The site on this thioredoxin domain-containing protein from Candidatus Ruthturnera calyptogenae posed a problem of mixed chemistry. Aspartates and glutamates lay among lysines, asparagines and a few nonpolar side chains, spread over helices, strands and loops. A binder covering such a surface has to compensate polar groups for the water they lose while accommodating charges of both signs.

Target sequence: MFPNVEGRDFYSNESVLLSDLFSDKVSLVNVWASWCVTCRQEHQMMMNIANNKDLLLIGINYKDTKVDGKRYLEMLGNPFDVILFDPNGKIGLDLGVYATPETFLVNQQGVILHKHIGAIDSKVWEEGFIPHIKKKVI

Starting binder, a 114-residue nanobody: DVQLQESGGGLVQAGGSLRLSCAASGSIDDMIVMGWWRQAPGKEREFVARILLGRLVSLADSVKGRFTISIDSAENTLALQMNRLKPEDTAVYYCFARDSGNYWGQGTQVTVSS

In silico complex, binder last:
Amino acid sequence: MFPNVEGRDFYSNESVLLSDLFSDKVSLVNVWASWCVTCRQEHQMMMNIANNKDLLLIGINYKDTKVDGKRYLEMLGNPFDVILFDPNGKIGLDLGVYATPETFLVNQQGVILHKHIGAIDSKVWEEGFIPHIKKKVI
Amino acid sequence: DVQLQESGGGLVQAGGSLRLSCAASGSIDDMIVMGWWRQAPGKEREFVARILLGRLVSLADSVKGRFTISIDSAENTLALQMNRLKPEDTAVYYCFARDSGNYWGQGTQVTVSS
């Protein structure tokens, strides 16, 4: 089961409980930071994945500042439907994340279907994530 | 493609109200995100309000208690009710929607005079 994580929304600063988000769609939870070189390398893949309306893309802005995080998204595009702000890494700790990027595929019941440490490229996406997403369609 | 068209902007005195509407060419009930952003001259575009998954409302701290965001499914419109307007609310207001892509309206000018 995905941990019961609560954090502040990156833009509104309102408290968000991640389990409230999972109930509507299969979710992709991506832990990222503006200072993360590997996150930058996967960014276009995240933008491409974001075009899939069957997924909710949740960003966790890990050990970053809002100024730097906003700048990063303005320069590269924002693939996320919602972002939680994690300036002190507390959300990352609760998830067992020690490095960025890390990505979780979570179903509507909060079950982790797949987890990947590092950048997602086409091979990782097609072999690791797609089988769990397509299984729901079929 | 979803096309978004804002309306309801204008000139209003401080303390007054305006209601913005955003008409969409596609069903807004299917959107992951519907929302409003604004941009004042010489400033970056900033978040105002959104409805996530058709049910989770969020508002910027600067507008909480004064603005209300809502969806009218029958009219297929997104609305922003703006009360107790201040000169610092002066901006171009953009409707935003997201499902398989990001869609922006052309913007509507709101000017709040003191």

Residues are numbered sequentially along each chain, not by an antibody scheme. All structures and outcomes were computed, and none has experimental support.

## Design 1: R98W

In CDR3, the binder's Arg98 formed a salt bridge with target Asp81, lay against it, and hydrogen-bonded to the backbone of target Pro79. R98W made the predicted binding far worse, and the starting design was retained. The variant could not be placed reliably on the target. Tryptophan is bulky and uncharged, so it probably could not replace arginine between a carboxylate and a backbone carbonyl.

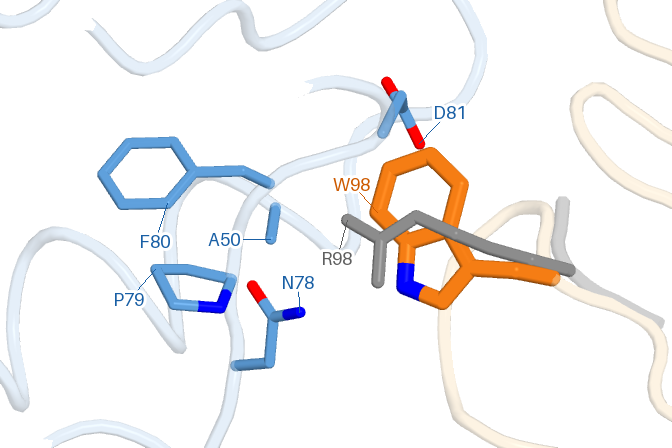
R98W laid onto the earlier pose, with the old side chain gray, the new one orange, and target residues including Pro79 and Asp81 blue. These views use one predicted model apiece and draw its polar contacts as dashes; the text counts only contacts that most of the models share.

## Design 2: I32D and R55F

The binder's Ile32, in CDR1, rested against target Lys25 and Asp81. Its Arg55, in CDR2, paired with target Asp24 and hydrogen-bonded to Ser23 and the Asp20 backbone. Carrying I32D and R55F, the binder was predicted to fall far short of the starting design, and both were dropped. No dependable pose emerged. An acid near target Asp81 or the loss of arginine's polar contacts could have been responsible, but their effects were not separated.

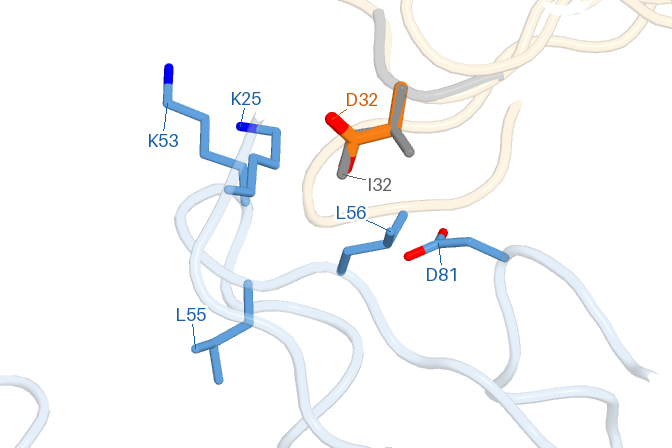
I32D laid onto the earlier pose, near target Lys25, Lys53 and Asp81.

## Design 3: V57T and S100D

The binder's Val57, in CDR2, only grazed target Glu14, while its Ser100, in CDR3, lay against target Asn51. With V57T and S100D, the modelled interaction was reinforced, and this became the best design so far. Both new residues made only marginal contact with those same partners, and binder Arg98 gained packing against target Pro79. These small shifts did not show which substitution mattered.

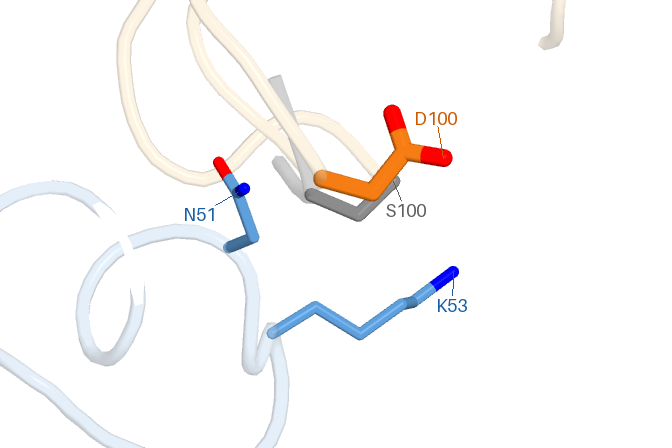
S100D beside target Asn51 and Lys53.

## Design 4: L52I

Leu52, in the binder's CDR2, sat against target Asp81 and Val82. With L52I in place, the binder was expected to bind far worse, so leucine stayed. Isoleucine reached Val82 but not Asp81, and binder Ser58 lost its hydrogen bond to target Glu14. Branching closer to the backbone may have disturbed the seating of CDR2, although the lost contacts alone hardly explained so large a drop.

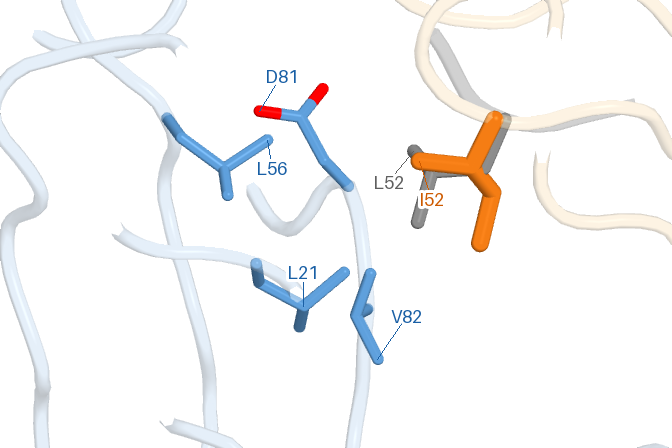
L52I among target Leu21, Leu56, Asp81 and Val82.

## Design 5: D99E

The binder's Asp99, in CDR3, lay against target Lys53 and formed a salt bridge with it. For D99E, predicted affinity was higher than for the best design so far, and the substitution was carried forward. Glutamate kept both contacts, while binder Arg98 shifted its packing from target Pro79 to Ala50. The extra methylene plausibly let the charges pair with less constraint on the loop.

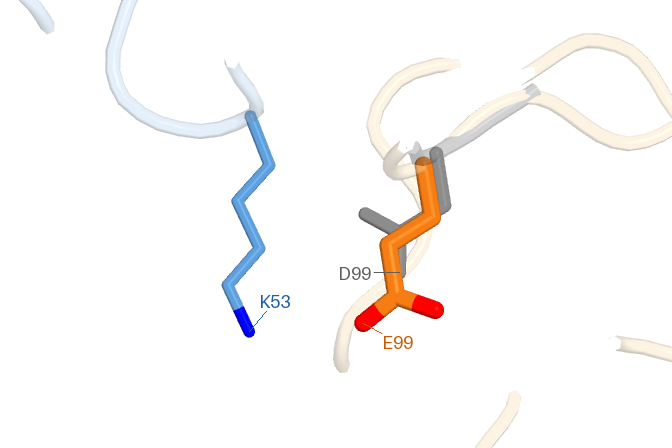
D99E next to target Lys53.

## Design 6: S58E

Ser58, in the binder's CDR2, hydrogen-bonded to Glu14 on a target strand. For predicted binding, S58E was severely detrimental, and it was discarded. The complex had no trustworthy arrangement. The longer side chain may not have fitted, and its charge would probably have been repelled by Glu14.

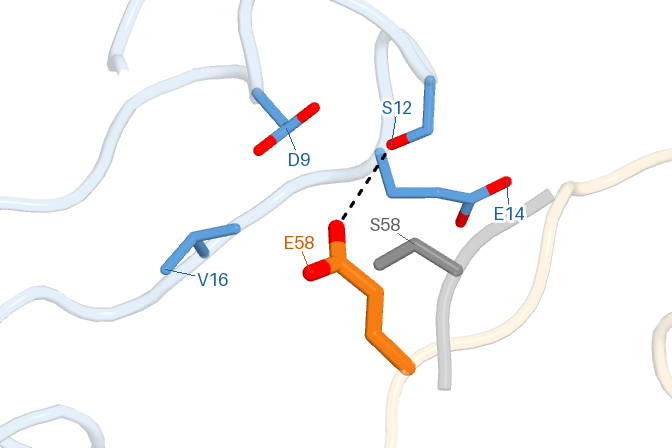
S58E with target Asp9, Ser12, Glu14 and Val16.

## Design 7: N102Q

The binder's Asn102, in CDR3, hydrogen-bonded to the backbone of Asn78 in a target loop. N102Q made the computed binding far better and joined V57T, D99E and S100D in the best design so far.

Glutamine preserved that bond, and the contact changes appeared elsewhere. Binder Arg98 gained hydrogen bonds to the backbones of target Asn52 and Leu55 while giving up its packing on Ala50, and binder Glu99 stopped packing against target Lys53. The longer amide may have let CDR3 keep its hold on Asn78 while the arginine settled among backbone carbonyls, which suit its several hydrogen-bond donors.

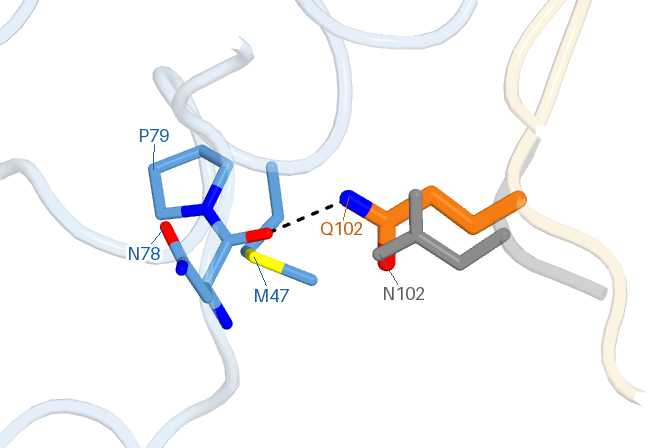
N102Q near target Met47, Asn78 and Pro79.

## Design 8: G101N

Gly101, in the binder's CDR3, made only glancing contact with target Ala50 and Asn51. The binder carrying G101N roughly matched the best design so far in predicted binding and was not adopted. Asparagine merely brushed Asn51. Binder Arg98 regained packing on target Ala50, while binder Val33 lost contact with target Asp81. The added amide apparently found no useful partner.

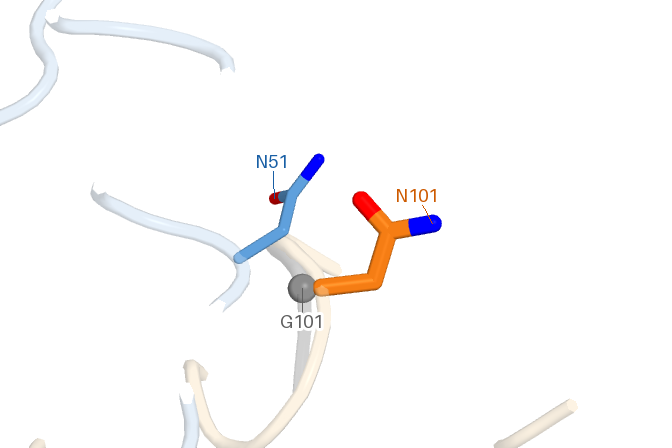
G101N beside target Asn51.

## Design 9: I32E

By this stage the binder's Ile32 lay against target Lys25, Lys53 and Asp81. I32E badly undermined the modelled interaction, and isoleucine was kept. Glutamate formed a salt bridge with Lys25 but also came close to the negative charge of Asp81. That repulsion, together with the lost nonpolar packing, probably outweighed the new ion pair.

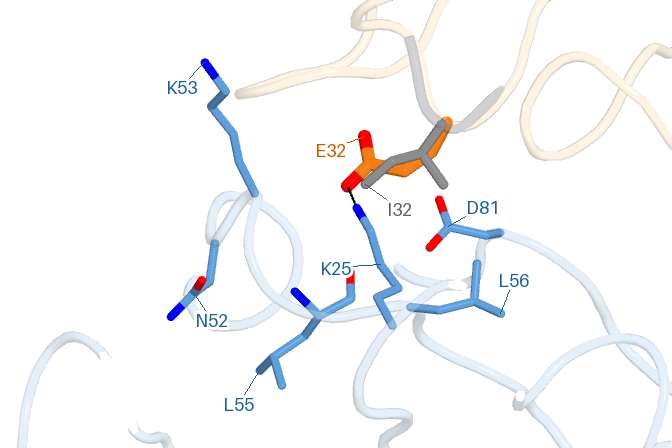
I32E among target Lys25, Lys53, Leu56 and Asp81.

## Design 10: V33P and T57E

The binder's Val33, in CDR1, rested on target Asp81, and its Thr57 scarcely reached target Glu14. With V33P and T57E in place, the binder was expected to bind about the same, and neither was kept. Proline maintained the Asp81 contact, glutamate stayed at the margin, and binder Arg98 picked up packing on target Ala50. Position 57 was perhaps too peripheral for its charge to matter much.

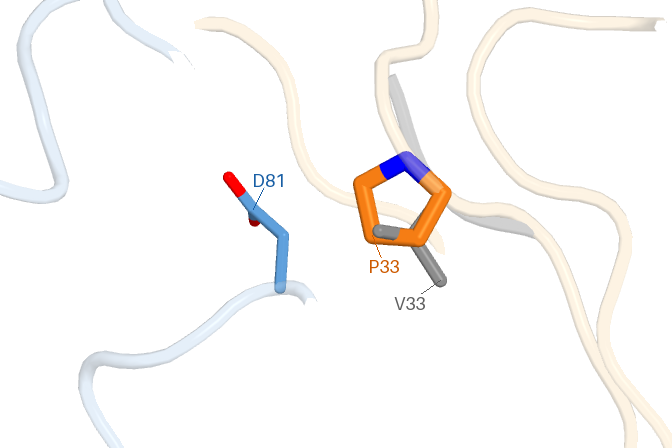
V33P next to target Asp81.

## Design 11: L59G

Leu59, in the binder's CDR2, used its backbone to hydrogen-bond to target Glu14. The predicted affinity of L59G was similar to that of the best design so far, which remained unchanged. Glycine made the same backbone bond, suggesting that the leucine side chain contributed little. Binder Ser58 lost its own bond to Glu14 without evident cost, so that bond alone was unlikely to explain the earlier L52I and S58E results.

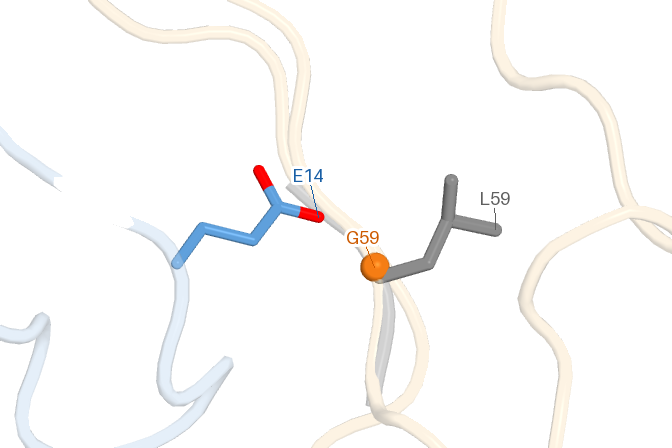
L59G beside target Glu14.

## Design 12: L53T

The binder's Leu53, in CDR2, contacted target Leu21, Asp24 and Leu56. As far as computed binding went, L53T was neutral, and it was not carried forward. Threonine lay against target Ser23 instead. Binder Leu52 gained contact with target Leu56, and the binder's own Leu56 with target Leu21. Binder Arg55 lost its salt bridge to target Asp24 but bonded to the backbone of Phe22. The neighbouring residues seemed to compensate for the smaller side chain.

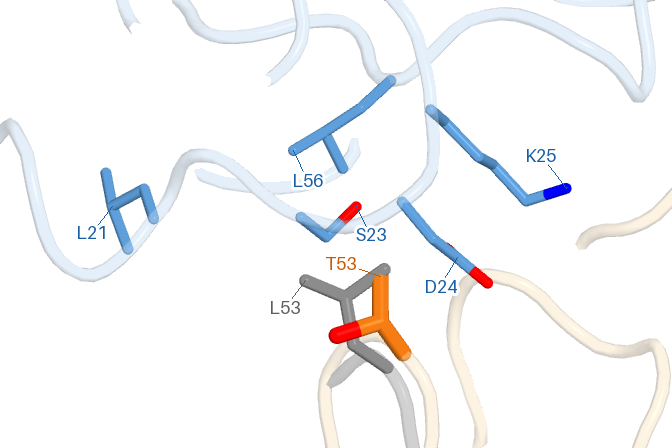
L53T with target Leu21, Ser23, Asp24 and Leu56.

## Design 13: I32L

I32L put an isomer in place of the binder's Ile32, which touched target Lys25, Lys53 and Asp81. It made no appreciable difference to predicted binding, and isoleucine stayed. Leucine lay against target Lys53 and Leu56. Set beside the acidic variants, this suggested that nonpolar character mattered more here than the exact packing partners.

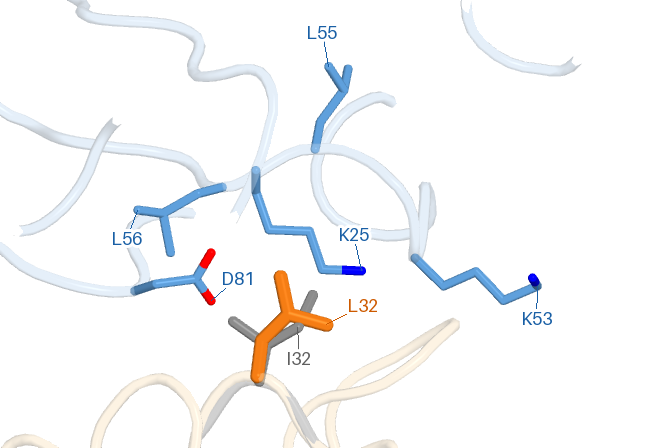
I32L among target Lys25, Lys53, Leu56 and Asp81.

## Design 14: V33H and L53T

The binder's Val33 touched target Asp81, and its Leu53 touched target Leu21, Asp24 and Leu56. Carrying V33H and L53T, the binder was predicted to perform about as well as the best design so far, and did not replace it.

Histidine packed against and hydrogen-bonded to Asp81, and threonine did likewise with Asp24. Binder Arg50 gained contact with target Val82, and binder Arg55 with target Ser23 and Asp24, while binder Ile32 lost its contact with Asp81. The new hydrogen bonds may only have repaid the cost of removing water from the polar groups.

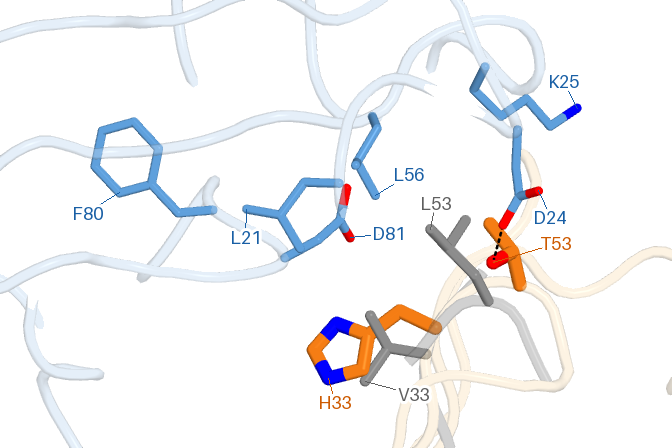
L53T and V33H with target Leu21, Asp24, Leu56 and Asp81.

## Design 15: S58R

S58R put a long, positive side chain where the binder's Ser58 had hydrogen-bonded to target Glu14. The computed interaction was greatly weakened, and serine was retained. No credible binding pose was found, even though arginine's charge complemented Glu14. Since long residues of both signs had failed here, limited room was a likelier explanation than charge.

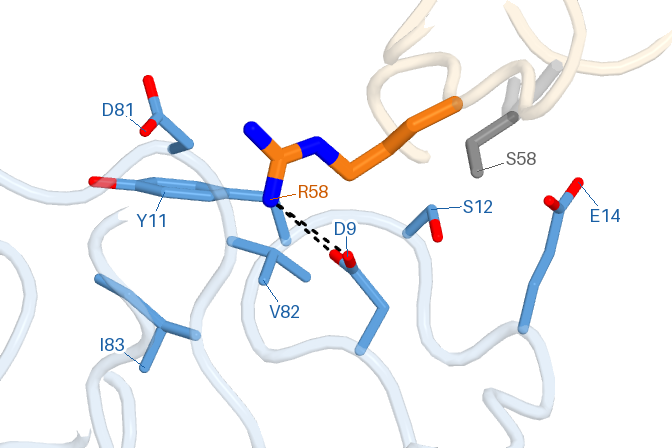
S58R near target Asp9, Tyr11, Glu14 and Val82.

## Design 16: G101S

The binder's Gly101 lay just within reach of target Ala50 and Asn51. With G101S in place, binding was expected to be about the same, and glycine stayed. Serine only skimmed Asn51, as asparagine had, so this position probably offered a side chain little to engage.

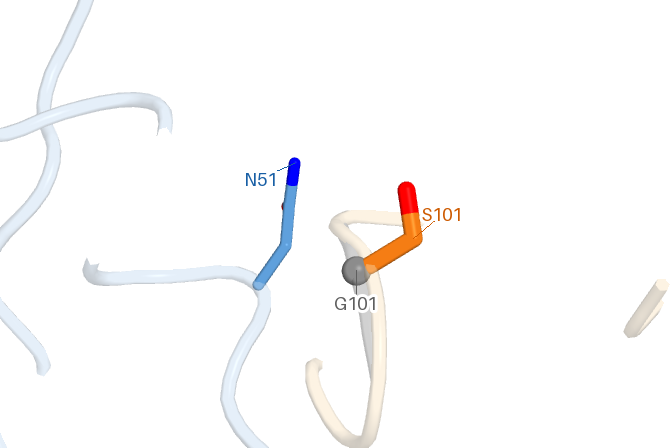
G101S beside target Asn51.

## Design 17: M34V and D100S

The binder's Met34, in CDR1, had no consistent target contact, and its Asp100 only grazed target Asn51 and Lys53. With M34V and the reversion D100S, predicted affinity was similar, and neither was adopted. Valine likewise found no lasting partner, serine stayed marginal, and binder Leu52 lost contact with target Asp81. The charge at position 100 therefore seemed dispensable by this stage, though the paired substitutions left the source of the gain in design 3 unresolved.

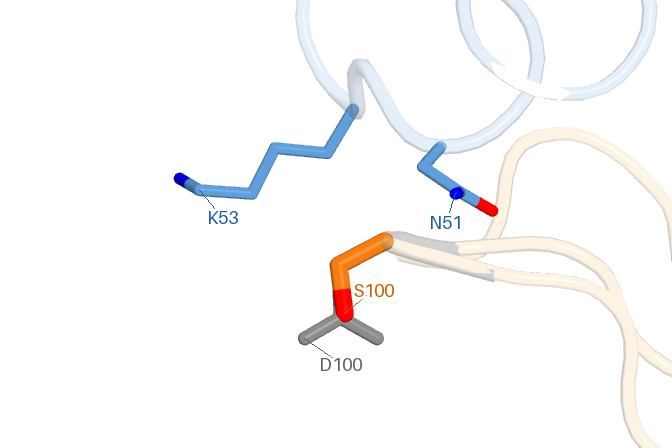
D100S beside target Asn51 and Lys53.

## The best design and what the target favored

The best design overall was design 7, carrying V57T, D99E, S100D and N102Q. It was predicted to bind far better than the start, with a confidently modelled interface.

Final sequence: DVQLQESGGGLVQAGGSLRLSCAASGSIDDMIVMGWWRQAPGKEREFVARILLGRLTSLADSVKGRFTISIDSAENTLALQMNRLKPEDTAVYYCFAREDGQYWGQGTQVTVSS

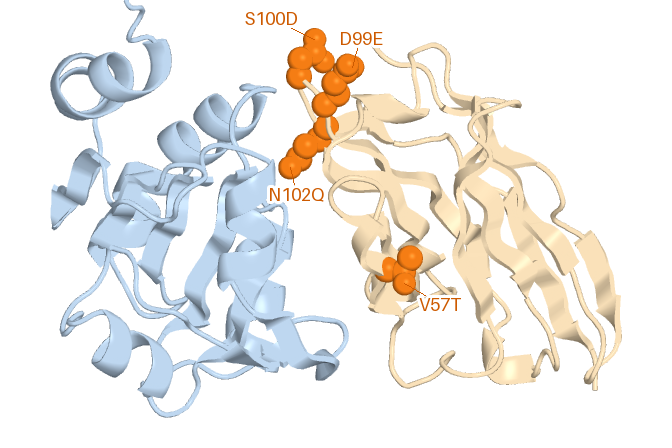
The whole final complex, with the target pale blue, the binder pale orange, and side chains that differ from the start shown as orange spheres.

In the binder's CDR3, the predictions favored arginine at 98, paired with target Asp81 and hydrogen-bonded to the backbones of Ala50, Asn52 and Leu55. Nearby they favored glutamate at 99 and especially glutamine at 102, which bonded to the backbone of target Asn78. Both of these substitutions kept a functional group and lengthened its reach by one methylene.

In CDR1 and CDR2, they favored isoleucine or leucine at 32, leucine at 52 against target Leu21, Asp81 and Val82, and the small serine at 58 beside target Glu14. The modelled interface also included binder Trp37 and Phe47 against target Tyr11, and salt bridges from binder Arg50, Arg55 and Lys64 to target Asp9, Asp24 and Glu14, respectively. None of those five binder residues was tested alone. The later substitutions at binder positions 33, 34, 53, 57, 59, 100 and 101 were tolerated, some only tested in pairs, but brought no predicted gain.

The predictions argued against tryptophan at 98, isoleucine at 52, a long charged side chain at 58 and an acid at 32. At those last two positions, a nearby opposite charge on the target was not enough to make a charged residue favorable.